# A nanobody against a NIPSNAP family protein

The target was a NIPSNAP family protein from Bowmanella denitrificans. Its binding site was mostly helical and mixed polar side chains with hydrophobic ones.

Target sequence: MTITCFIRYRLDPAKLDSFRLYAQNWAQIIPACGGQLVGYFLPYEGCNVEGFGLISFASLAEYEAYRQRLKQDPAAKQNFKFAQQEGFILAEYRTFLEAEAQSYLSLVSAGQANDCRHL

Starting nanobody: QVQLVESGGSLVQPGGSLRLSCAASGRTFSNFVMGWFRQAPGKEREFVAAINSGSGSTNYADSAKGRFTLSRDNTKNTVYLQMNSLKPDDTAVYYCAATLPLPKYSRASDWAYWGQGTQVTVSS

Residues are numbered sequentially along each chain, not by an antibody scheme. Every structure and every effect on binding was computed, not measured.

## CDR1 and CDR3

Round 1 changed the binder's arginine 27 to glutamine and tryptophan 111 to tyrosine. Arg27 had formed a salt bridge with target Asp73, while Trp111 grazed target Gln78. Against the running best, the pair was predicted to make a poorer binder. The variant could not be placed reliably. Losing the charge pair may have mattered, but neither mutation was tested alone.

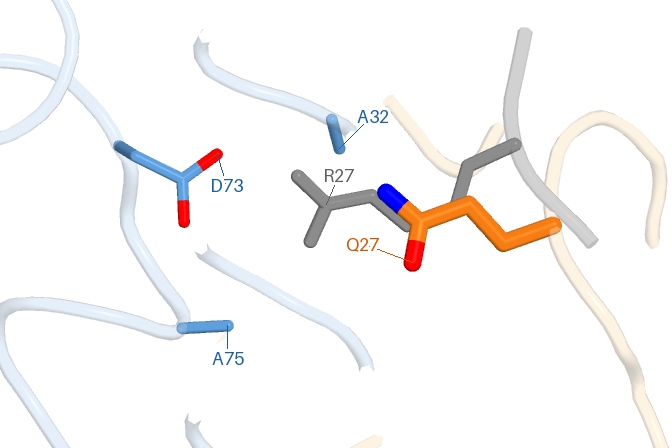
Arginine 27 to glutamine, with the old side chain gray, the new one orange, and target Ala32, Asp73 and Ala75 blue. Each close-up shows one of several predicted models, with close polar atoms joined by dashes; the text counts only contacts that most of the models share.

Round 2 changed threonine 28 to serine and proline 101 to asparagine. Thr28 had no steady contact, and Pro101 brushed target Leu21 and Asn25. In this variant, the modelled hold on the target was stronger, and both mutations were kept. Ser28 still made no steady contact, whereas Asn101's backbone hydrogen-bonded to Asn25. That suggested position 101 as the contributor, without isolating it.

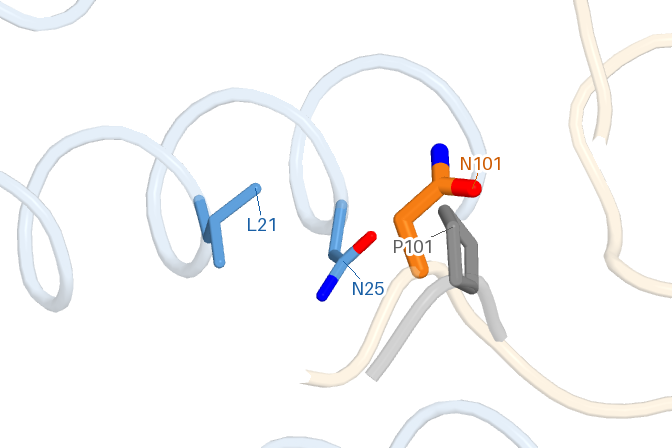
Proline 101 to asparagine, with target Leu21 and Asn25.

## The flanks of CDR3

Round 3 changed threonine 99, which barely reached target Gln78, to isoleucine. This pushed predicted binding sharply downward. Ile99 touched just as little. Binder Tyr113 gained a hydrogen bond to Asp73, but the binder's Asn31, Asn101 and Ser109 lost theirs to Gln28, Asn25 and Gln78, respectively, suggesting that the loops had shifted.

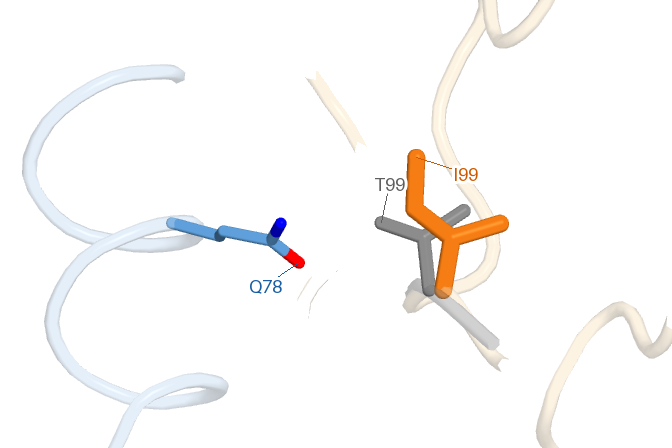
Threonine 99 to isoleucine, with target Gln78.

Round 4 changed alanine 112, which rested on target Pro74, to isoleucine. The variant was predicted to be better able to bind and became the running best. Ile112 reached Pro74, Ala75 and Gln78, probably covering surface that a methyl group had left open. Binder Asn101 added a side-chain hydrogen bond to Asn25, Asn31 traded its bond with Gln28 for one with Gln24's backbone, and Ser109 lost its backbone bonds to Gln78 and Lys81.

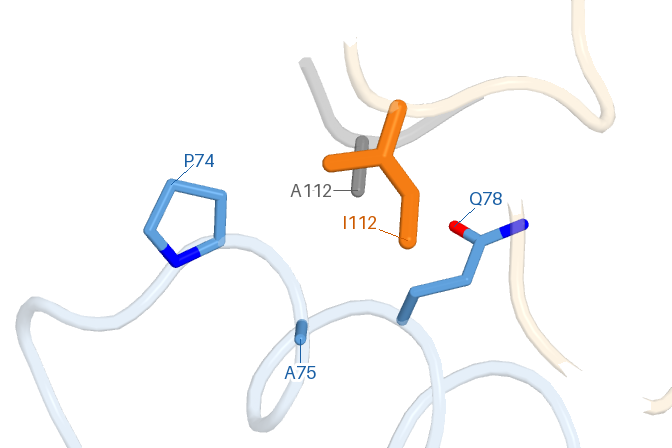
Alanine 112 to isoleucine, with target Pro74, Ala75 and Gln78.

Round 5 changed threonine 99 to isoleucine on this new background, where Thr99 still skimmed Gln78. Against the running best, the prediction was a poorer binder. Ile99 also only skimmed it. Binder Leu100 and Leu102 gained contacts with Gln78, but Asn101 lost its side-chain bond to Asn25, again hinting at an altered loop.

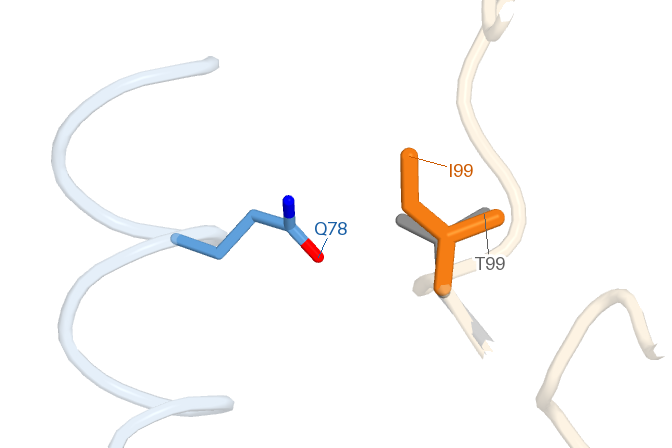
Threonine 99 to isoleucine on the Ile112 background, with target Gln78.

Round 6 changed serine 109, which lightly touched target Gln78 and Lys81, to glutamine. The computed hold was about unchanged, so serine stayed. Gln109 only grazed Gln78, and its longer side chain apparently found no partner.

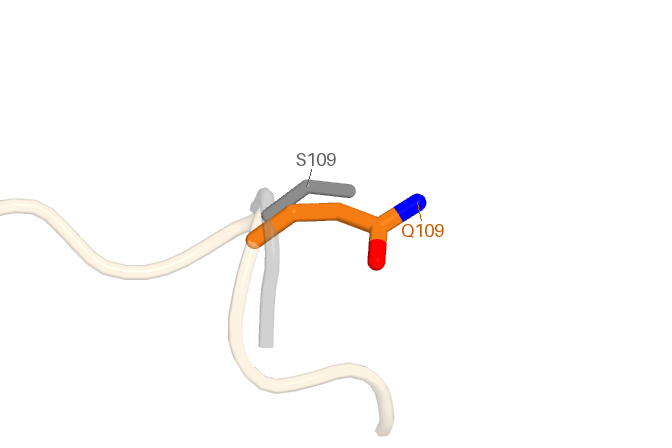
Serine 109 to glutamine, with no target residue close enough to draw.

Round 7 changed the same lightly touching serine 109 to aspartate. This moved predicted binding essentially nowhere, and it was not kept. Asp109 grazed Gln78 and formed no salt bridge with Lys81, while binder Asn31 lost its bond to Gln24. The position seemed too peripheral for charge to matter.

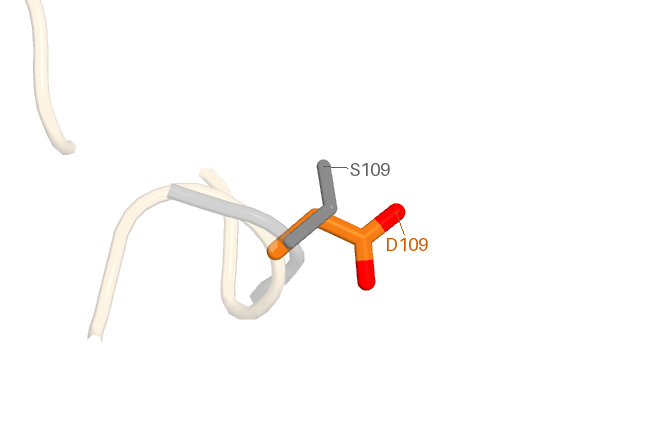
Serine 109 to aspartate, with no target residue close enough to draw.

Round 8 changed threonine 99, at the edge of target Gln78, to valine. The variant was expected to be less able to bind. Val99 barely met Gln78, binder Leu100 and Leu102 gained contacts there, and Asn101 lost its hydrogen bonding to Asn25. Valine is nearly threonine's shape, so the hydroxyl may have helped to organize the loop.

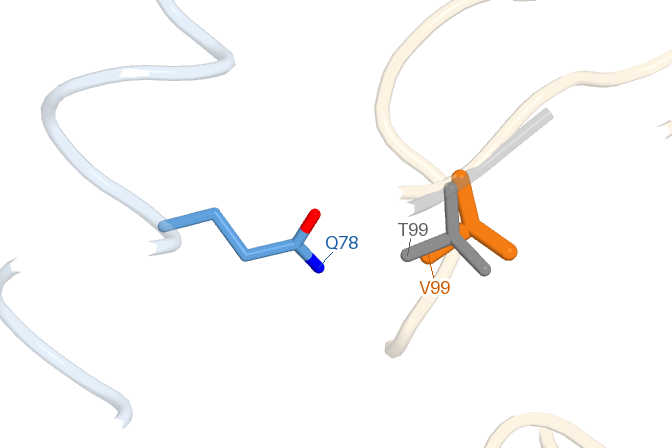
Threonine 99 to valine, with target Gln78.

## The middle of CDR3 and its surroundings

Round 9 changed asparagine 101 to proline and proline 103 to glycine. Asn101 had hydrogen-bonded to target Asn25, and Pro103 had lain against target Leu21 and Phe82. Against the running best, the pair was predicted to make a far poorer binder. Pro101 kept only the backbone bond, Gly103 barely reached Leu21, and binder Asn31 lost its bond to Gln24. Lost packing, lost hydrogen bonding and glycine's flexibility could all have contributed.

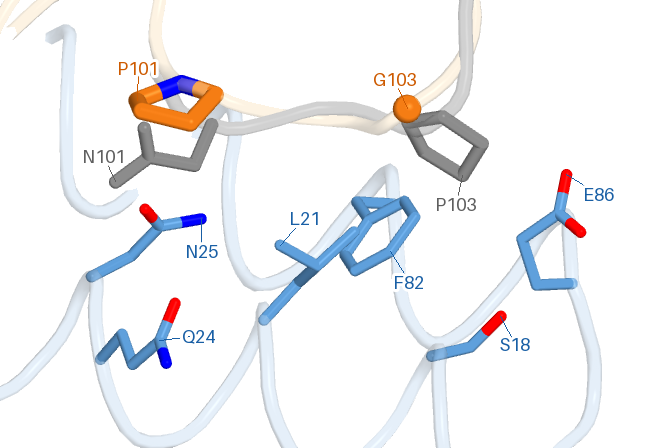
Asparagine 101 to proline and proline 103 to glycine, with target Ser18, Leu21, Gln24, Asn25, Phe82 and Glu86.

Round 10 changed phenylalanine 32 to leucine and serine 109 to glycine. Phe32 had sat against target Ala75, while Ser109 brushed Gln78 and Lys81. The modelled hold was about the same, and the running best stood. Leu32 had no steady contact, but Gly109's backbone bonded to Lys81, binder Phe29 settled against Gln28 and Ala75, and binder Gln1 met Pro74. These gains perhaps offset the contacts lost by Asn31 and by Asn101's side chain.

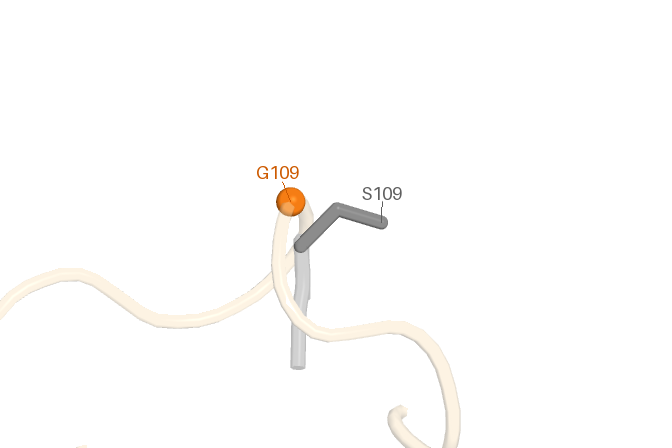
Serine 109 to glycine, with no target residue close enough to draw.

Round 11 changed threonine 99, still in marginal contact with target Gln78, to leucine. Predicted binding fell steeply. Leu99 stayed marginal, and Asn101's side-chain bond to Asn25 again gave way as Leu100 and Leu102 engaged Gln78. Every hydrophobic replacement here had cost hydrogen bonding to Asn25, consistent with Thr99 shaping the loop.

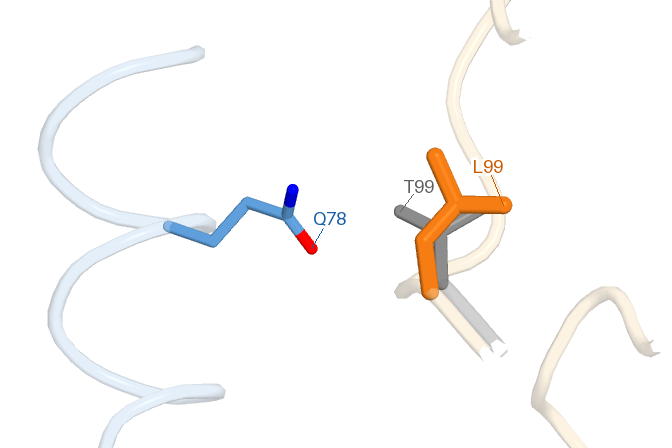
Threonine 99 to leucine, with target Gln78.

Round 12 changed leucine 102, which leaned on target Phe82, to arginine. The variant was predicted to be better able to bind and was carried forward. Arg102 kept the Phe82 contact and added a hydrogen bond to target Gln85, although binder Asn31 lost its bond to Gln24. Arginine probably suited this spot because its long stem can cover a ring while its tip reaches a polar partner.

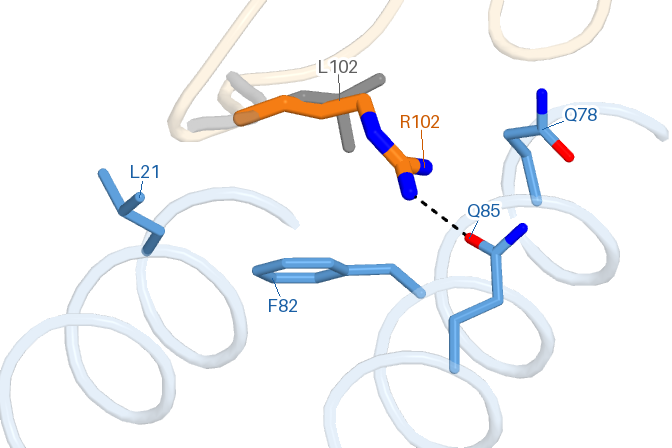
Leucine 102 to arginine, with target Leu21, Gln78, Phe82 and Gln85.

## Around target Pro74 and Gln78

Round 13 changed leucine 100 to arginine and aspartate 110 to glutamate. Leu100 had nestled among target Asn25, Ile29, Ala75, Gln78 and Asn79, and Asp110's backbone had bonded to Gln78. Against the running best, the prediction was a far poorer binder. No trustworthy pose emerged. A long, charged side chain plausibly fitted Leu100's pocket badly, though Glu110 may have contributed too.

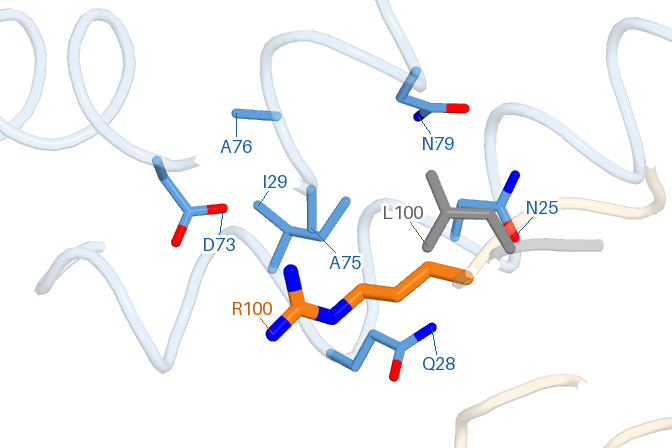
Leucine 100 to arginine, laid onto the earlier design's pose, with target Asn25, Gln28, Ile29, Asp73, Ala75, Ala76 and Asn79.

Round 14 changed aspartate 110, with its backbone bond to target Gln78, to threonine. The computed hold was much weaker. Thr110 made no steady contact, so aspartate's side chain may have held the backbone in position to bond.

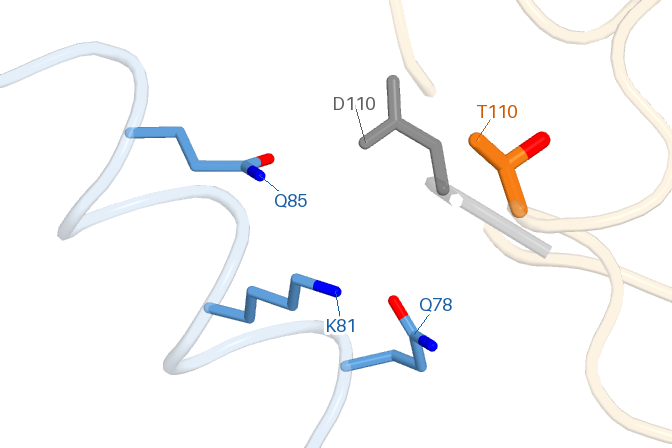
Aspartate 110 to threonine, with target Gln78, Lys81 and Gln85.

Round 15 changed serine 109 to threonine and tyrosine 113 to phenylalanine. Ser109 had grazed target Gln78 and Lys81, and Tyr113 had rested on Pro74. The pair pushed predicted binding downward. Both new residues kept those contacts, which left the decline unexplained.

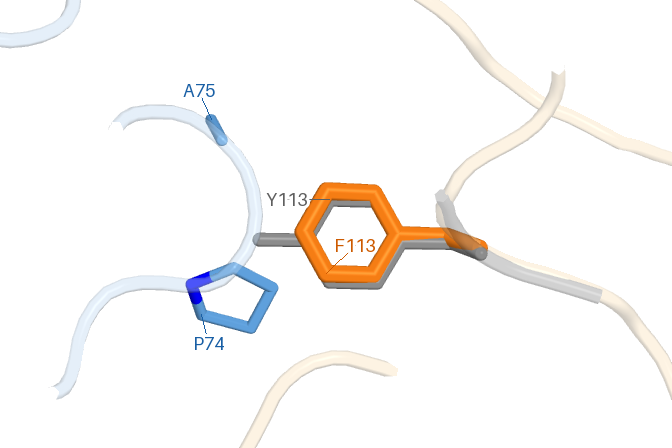
Tyrosine 113 to phenylalanine, with target Pro74 and Ala75.

## The whole interface

The best design came from round 12 and carried the new residues Ser28, Asn101, Arg102 and Ile112. It was predicted to bind far better than the start, with moderate confidence in its modelled interface.

Final nanobody: QVQLVESGGSLVQPGGSLRLSCAASGRSFSNFVMGWFRQAPGKEREFVAAINSGSGSTNYADSAKGRFTLSRDNTKNTVYLQMNSLKPDDTAVYYCAATLNRPKYSRASDWIYWGQGTQVTVSS

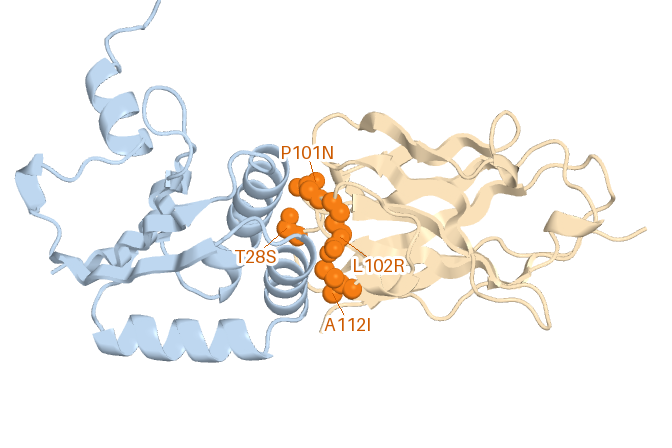
The final complex, with the target pale blue, the binder pale orange and the side chains that differ from the start as orange spheres.

The predictions favored an interface carried mainly by CDR3. Binder Leu100 filled the pocket around target Ile29 and Ala75, Pro103 covered Leu21 and Phe82, and Arg27 in CDR1 paired with Asp73, although these were varied only alongside other mutations. The target appeared to want a hydrogen-bonding residue at binder position 101 for Asn25, a long, polar-tipped one at 102 for Phe82 and Gln85, and a branched hydrophobic one at 112 over Pro74.

The predictions also favored keeping Thr99 and Asp110, probably as supports for the loop, while changing position 109 offered little. They argued against hydrophobic residues at 99, threonine at 110 and, less certainly, a charge at 100 or glycine at 103.